Biochemist: How does a nanobody grip a helical surface where greasy side chains sit among acidic and basic ones? It has to cover the nonpolar parts without stranding a charge away from water or a partner. That is the problem posed by this bacterial DUF721 domain-containing protein.

The target sequence is: MLAWPLACGHAVSKRTRAVDFAQGILRVEVPDAGWRTELQVLAPRYLAVMNRYTSESVKRIEFVTRPEQVQR

The starting nanobody is: QVQLVESGGGLVQSGDSLRLSCTASGRSISGYAMGWYRQAPGKRRELVADISSLGGTNYADSVKGRFTISRDNTKDTVYLQMNSLKPEDTAVYYCNARNFERDLDYWGKGTQVTVSS

Backbone model:
């Protein structure tokens, strides 16, 4: 798996998960839509960092929300 | 530490408009994702709209086309323009500020919006 934790840092990596990489697209699972909206803005920085540490080029990051789990 | 104060709530009739404001103190909102949430009695708090640190917006389906979120970083204020209000929009509206990379999450005390038929 790619260097996602190094690119996004500790706080973000604890709440997210790289779940797939195919055809240059890294798919990252995030907790909700607010996470997706903000991380999309930060993605160019994350791409630059990841591409420094990997031999495979990451062309873009796709953020997907995980299904909400209701806990009582 | 960030303190958030909402204003602009009140009692209105169906079809009316309201504008909510949320002003931050203690720290600039530059670099924060801002959001409006609402909670009706007996329901869970739900996202209404959010706006990224650079201005990208996202809306709940139930408010798309009626509500607009915006921010003014020079005044440390985020706004929610609410048009074509419905009784179903009745709730306490909360302002939220988040910095995901620093794991910071702040909430205001909320402002009541009541929409009568």
């Amino acid at each position: 798996m790619l260097a996602w934790p190094l690119a996004c840092g500790h706080a973000v990596s604890k709440r997210t998960r790289a779940v797939d990489f195919a055809q240059g697209i890294l798919r990252v699972e995030v907790p909700d839509a607010g996470w997706r909206t903000e991380l999309q803005v930060l993605a160019p920085r994350y791409l630059a960092v990841m591409n420094r540490y990997t031999s495979e080029s990451v062309k873009r990051i796709e953020f997907v929300t995980r299904p909400e789990q209701v806990q009582r | 530490q960030v303190q958030l104060v909402e204003s602009g709530g009140g009692l209105v009739q169906s079809g009316d408009s309201l504008r909510l404001s949320c002003t931050a103190s203690g720290r600039s909102i530059s670099g924060y994702a801002m959001g409006w949430y609402r909670q009706a009695p007996g329901k869970r708090r739900e996202l209404v709209a959010d706006i990224s640190s650079l201005g990208g917006t996202n809306y709940a389906d139930s408010v798309k086309g009626r509500f607009t979120i915006s921010r003014d970083n020079t005044k440390d204020t985020v706004y929610l323009q609410m048009n074509s209000l419905k009784p179903e929009d009745t709730a306490v509206y909360y302002c939220n500020a988040r910095n995901f990379e620093r794991d910071l999450d702040y909430w205001g005390k909320g402002t009541q919006v009541t929409v009568s038929s």

Structural biologist: Every structure and binding outcome here is a prediction from a modelled interface, with nothing measured. Numbering runs sequentially along each chain, without an antibody scheme. Each variant is built on, and compared with, the best design so far, which I call the parent sequence.

Biochemist: In CDR2, the binder's Ser52 rests against the target's Thr37. What does S52N do?

Structural biologist: It is expected to reduce affinity, so serine stays. The variant has no reliable modelled placement, which leaves its contacts unknown. The larger amide may fit poorly this close to the helix.

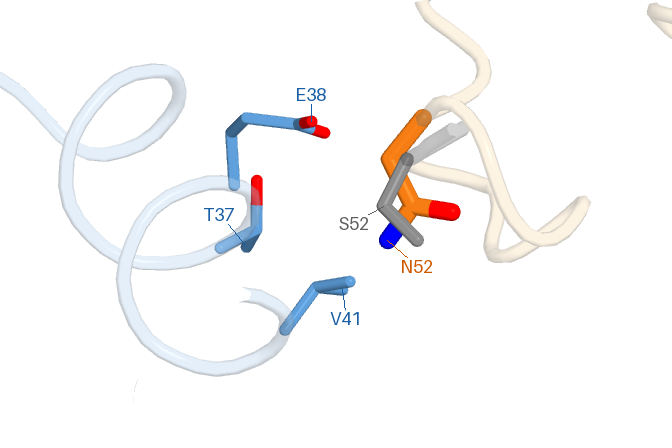
S52N is shown with the old side chain in gray, the new one in orange, and target residues Thr37, Glu38 and Val41 in blue. Only one of the repeated predictions is pictured each time, with dashes for its possible hydrogen bonds; a bond that most other predictions lack is treated as absent in the text.

Biochemist: And S52R, at that same contact with the target's Thr37?

Structural biologist: Computed binding goes down here too, and arginine cannot be placed with confidence. Since both a neutral and a charged replacement fare worse, I suspect that position 52 has little spare room.

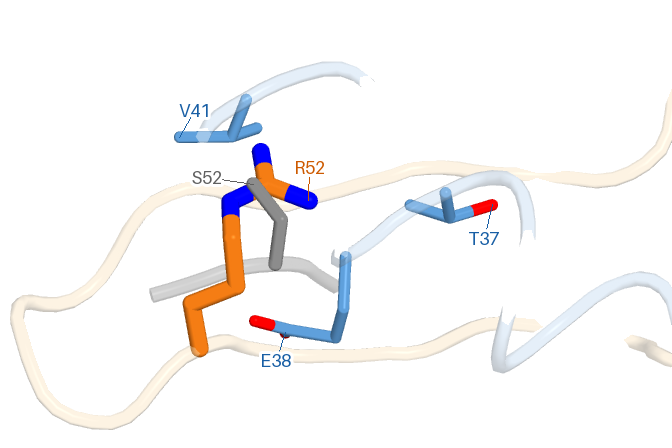
S52R is shown with target residues Thr37, Glu38 and Val41.

Biochemist: The binder's Ser53 hydrogen-bonds to the target's Glu38, partly through backbone. What about S53E?

Structural biologist: That change is expected to reduce affinity and is dropped. The resulting geometry is uncertain, but replacing a hydroxyl donor with a carboxylate would plausibly cost hydrogen bonding and set like charges side by side.

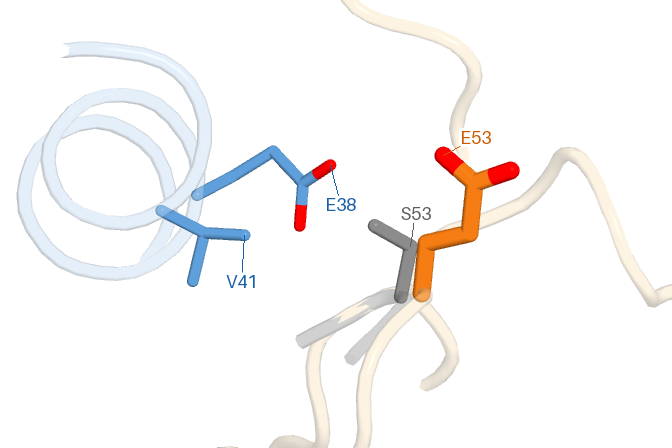
S53E appears beside target residues Glu38 and Val41.

Biochemist: Asp50, also in the binder's CDR2, only grazes the target's Gly34. How does D50F fare?

Structural biologist: Computed binding goes up, and D50F enters the parent sequence. Phe50 lies against the target's Gly34 and Thr37. Elsewhere, the binder's Ser52 gains contact with target Val41, while the binder's Arg98 comes near the similarly charged target Arg15. Glycine leaves an exposed patch of helix that a flat ring can cover, which probably helps, as may removing an acid near the target's Glu38.

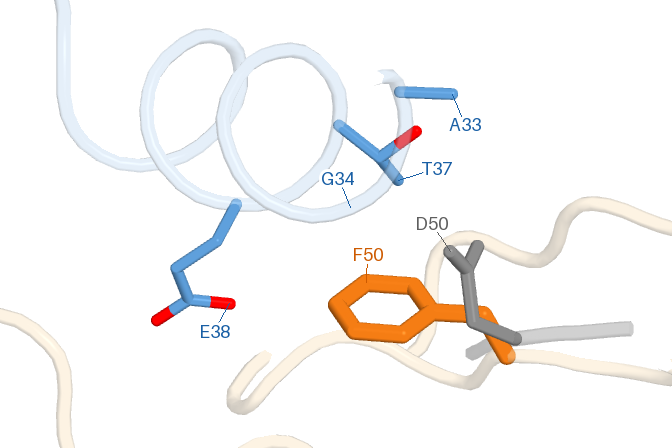
D50F is shown with target residues Ala33, Gly34, Thr37 and Glu38.

Biochemist: In CDR3, Glu101 touches the target's Val12, Leu42 and Tyr46, forms a salt bridge with its Arg45 and hydrogen-bonds to that tyrosine. What happens with E101W?

Structural biologist: Computed binding goes down sharply, so glutamate is kept. No dependable arrangement emerges for the variant. Tryptophan offers nonpolar surface, but it cannot form the salt bridge and may be too bulky.

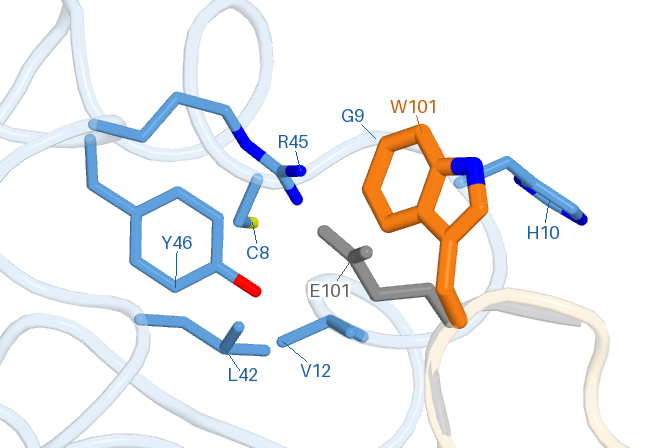
E101W is laid onto the parent's pose, near target residues Val12, Leu42, Arg45 and Tyr46.

Biochemist: What if E101F puts a smaller ring where glutamate meets the target's Arg45 and Tyr46?

Structural biologist: It too is expected to reduce affinity greatly, and its contacts are unresolved. Phenylalanine has neither the charge nor the accepting oxygens, so I infer that hydrophobic contact cannot replace the polar interactions here.

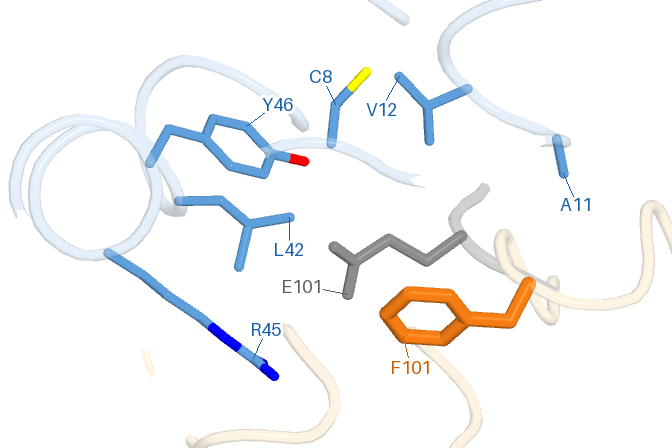
E101F appears among target residues Val12, Leu42, Arg45 and Tyr46.

Biochemist: Next door, the binder's Phe100 nestles against the target's Gly34, Trp35 and Glu38. What does F100R give?

Structural biologist: A large drop in computed binding, so the ring stays. Arginine could in principle pair with the target's Glu38, but no trustworthy pose supports that. It probably gives up close nonpolar packing and brings a charge that is costly to bury.

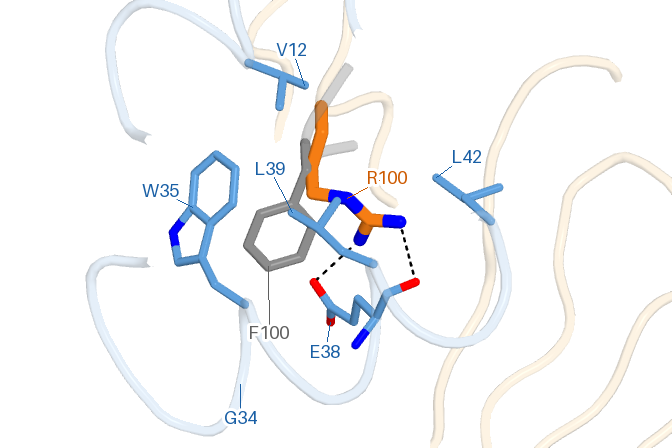
F100R is shown with target residues including Gly34, Trp35 and Glu38.

Biochemist: Back at the binder's Glu101, with its links to target Arg45 and Tyr46, how does E101D compare?

Structural biologist: Computed binding goes down steeply, and the parent sequence stands. There is no convincing placement to inspect, but aspartate keeps the charge while being a methylene shorter. That suggests reach matters too: glutamate may need its full length to pass the nonpolar residues and meet its polar partners.

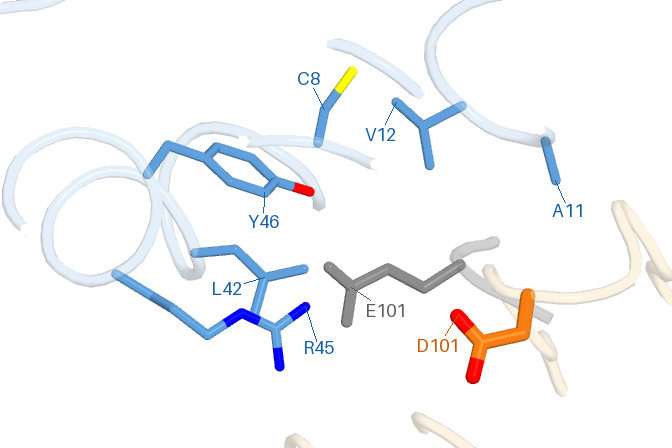
E101D is drawn with target residues Val12, Leu42, Arg45 and Tyr46.

Biochemist: Gly56 in the binder's CDR2 makes only glancing contact with the target's Thr37. What about G56Q?

Structural biologist: This change is expected to enhance affinity, and it joins D50F in the parent sequence. Gln56 reaches across the target's Thr37 and Val41. A modest polar side chain may add contact while staying comfortable in water, and replacing glycine may also steady the loop.

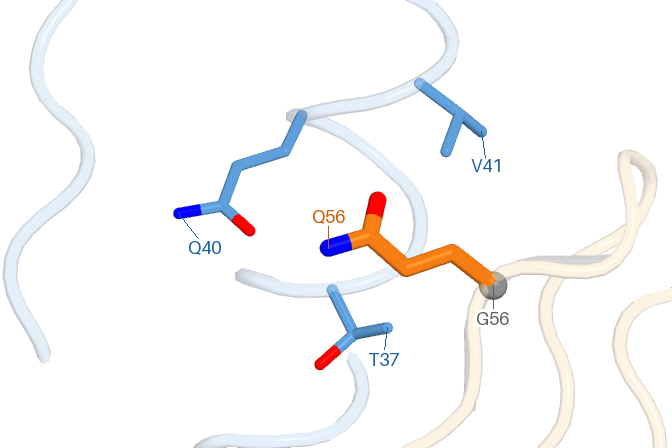
G56Q is shown beside target residues Thr37, Gln40 and Val41.

Biochemist: Suppose F100L replaces the ring that lies on the target's Gly34, Trp35 and Glu38.

Structural biologist: Computed binding goes down a long way, so Phe100 remains. Leucine contacts the target's Trp35, Glu38 and Leu39 but leaves its Gly34. The binder's Ala33 gains contact with target Glu38 as the binder's Ser52 loses it, and binder Arg98 no longer sits near target Arg15. Hydrophobicity alone seems insufficient, and the flat ring probably fits this stretch of helix better than a branched chain.

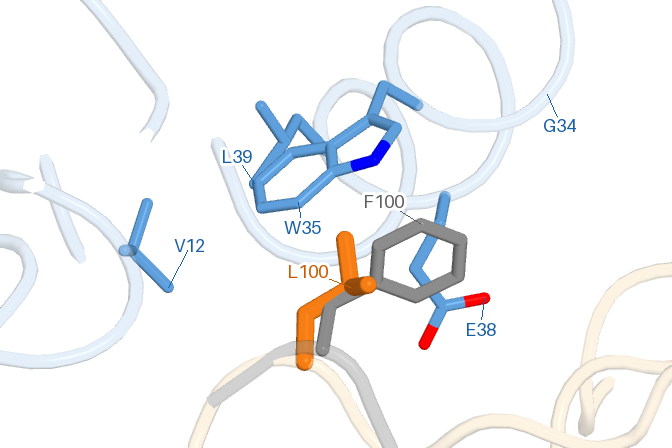
F100L appears with target residues Gly34, Trp35, Glu38 and Leu39.

Biochemist: The binder's Leu54 leans on the target's Val41. What is the result of L54I?

Structural biologist: It is expected to reduce affinity substantially and is set aside. Isoleucine still touches that valine, but the binder's Ser52 loses contact with target Glu38 and Val41. Moving the branch closer to the backbone may shift the loop, so even an isomer can disturb its neighbours.

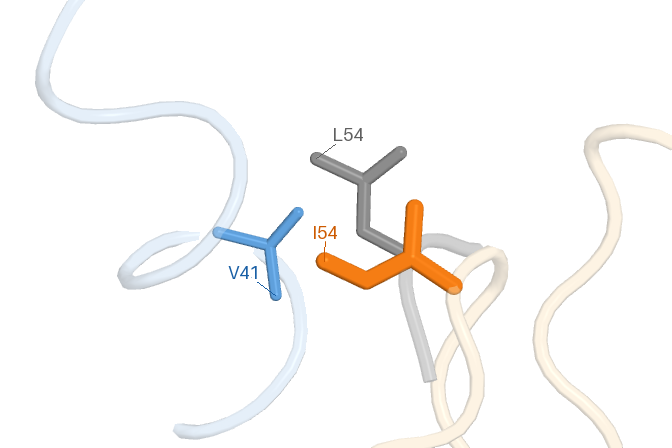
L54I is shown against the target's Val41.

Biochemist: What about S53V, at the serine that hydrogen-bonds to the target's Glu38?

Structural biologist: Computed binding goes down heavily, and serine is retained. The variant's pose is uncertain, but valine has no hydroxyl and adds bulk. Together with S53E, this suggests that the position suits a small side chain able to donate a hydrogen bond.

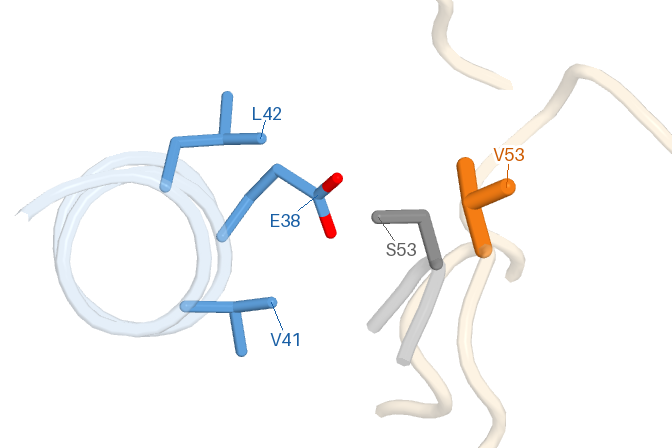
S53V is drawn near target residues Glu38, Val41 and Leu42.

Biochemist: The binder's Gln56 now lies along the target's Thr37 and Val41. How does Q56Y do?

Structural biologist: Tyrosine is expected to reduce affinity greatly, so glutamine stays. Tyr56 keeps the contact with target Val41 but loses Thr37, and the binder's Ser52 also parts from that valine. A large, rigid ring may keep CDR2 from settling against the helix.

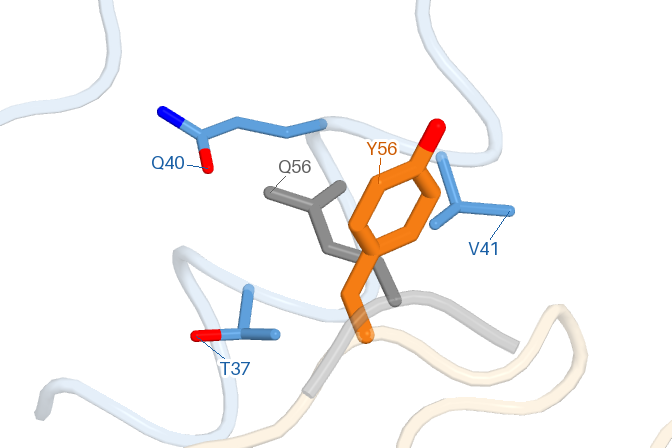
Q56Y appears beside target residues Thr37, Gln40 and Val41.

Biochemist: Further along CDR2, Asn58 just brushes the target's Ala33 and Thr37. What follows from N58H?

Structural biologist: Computed binding goes up, and N58H is carried forward with D50F and G56Q. His58 sits more fully against the target's Ala33, although the faint Thr37 contact is gone. The imidazole may cover alanine's methyl group better while remaining polar enough for partial exposure.

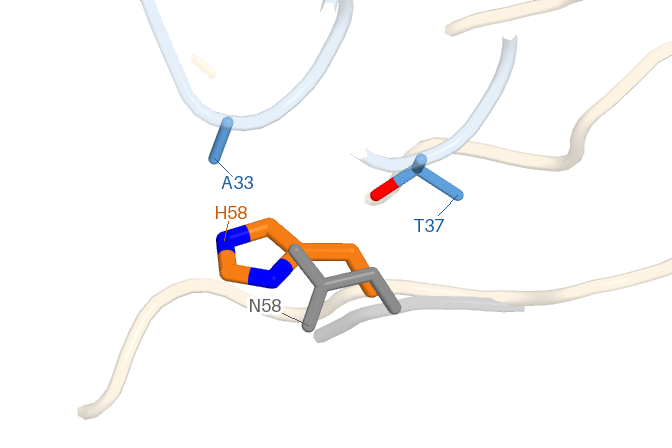
N58H is shown with the target's Ala33 and Thr37.

Biochemist: And F100E, where phenylalanine meets the target's Gly34, Trp35 and Glu38?

Structural biologist: Computed binding goes down sharply, leaving the parent sequence as it is. The new contacts cannot be assigned reliably. As with arginine and leucine, losing the ring is the likely cost, perhaps compounded here by repulsion from the target's Glu38.

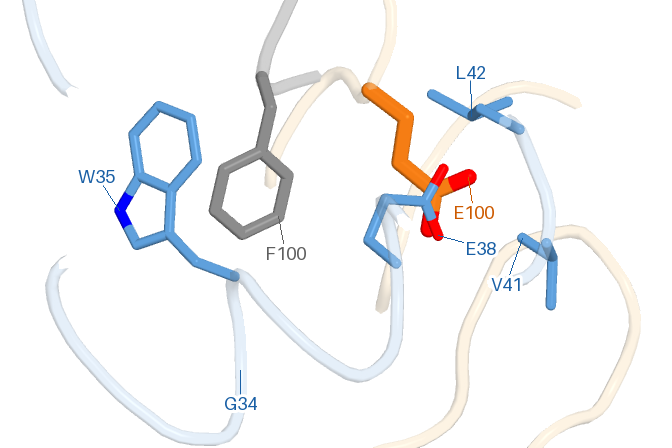
F100E is laid onto the parent's pose, near target residues Gly34, Trp35 and Glu38.

Biochemist: In the current parent sequence, Gln56 touches the target's Thr37 and Val41 and also hydrogen-bonds to its Gln40. What does Q56S do?

Structural biologist: Computed binding is essentially unchanged, and the parent keeps glutamine. Serine only skims the target's Thr37 and Val41 and lacks the hydrogen bond, so the contacts do not explain the tie. Perhaps the earlier gain owes more to replacing glycine with a tolerated side chain than to glutamine's particular contacts.

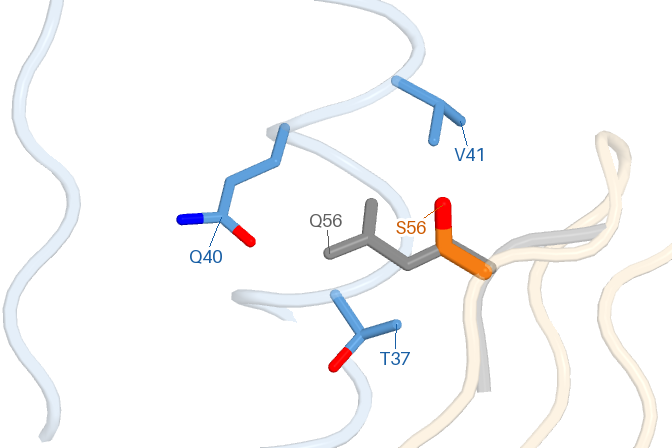
Q56S is drawn with target residues Thr37, Gln40 and Val41.

Biochemist: The binder's own Ala33, in CDR1, now lightly touches the target's Glu38. What about A33E?

Structural biologist: It is expected to reduce affinity severely, so alanine remains. No secure pose is available, but a longer, acidic side chain could both crowd the interface and repel that target glutamate.

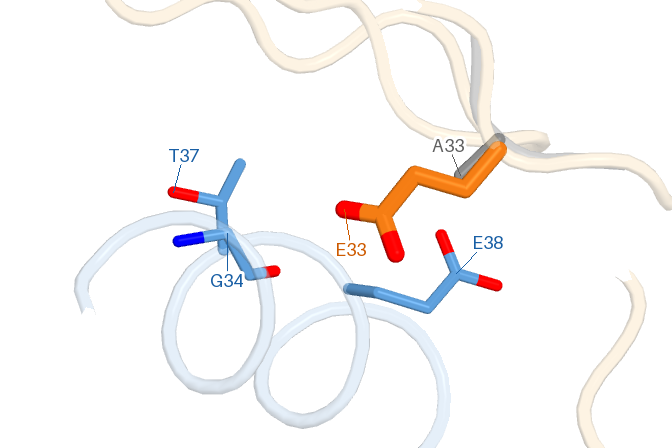
The binder's A33E is laid onto the parent's pose, with target residues Gly34, Thr37 and Glu38.

Biochemist: Which design comes out best overall?

Structural biologist: The one carrying D50F+G56Q+N58H. It is expected to enhance affinity greatly over the starting nanobody, and its interface is modelled with confidence.

Its sequence is: QVQLVESGGGLVQSGDSLRLSCTASGRSISGYAMGWYRQAPGKRRELVAFISSLGQTHYADSVKGRFTISRDNTKDTVYLQMNSLKPEDTAVYYCNARNFERDLDYWGKGTQVTVSS

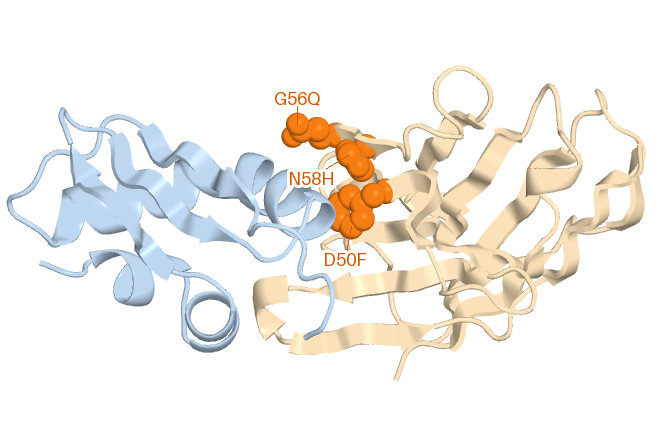
The whole final complex is shown with the target in pale blue, the binder in pale orange, and the side chains of D50F+G56Q+N58H as orange spheres.

Biochemist: So what does this target want from a binder?

Structural biologist: The predictions favor a CDR3 anchored by Phe100 and Glu101. The flat ring covers the target's Gly34, Trp35 and Glu38, while the full-length acid reaches past its Val12 and Leu42 to Arg45 and Tyr46. In CDR2, they favor a small serine at 52, a serine at 53 to hydrogen-bond with target Glu38, and leucine at 54 against target Val41.

The computed gains come where the starting binder makes only faint contact: phenylalanine at 50 over the target's Gly34 and Thr37, histidine at 58 against its Ala33, and glutamine at 56, where serine does about as well.

The predictions argue against acids at binder positions 33, 53 and 100, all near the target's Glu38, and against larger residues at 52 or tyrosine at 56. They also warn against assuming that a conservative change is safe, since E101D, F100L and L54I each carry a large predicted cost. What they favor is keeping the length and shape of the established contacts while filling out the loosely touching positions around them.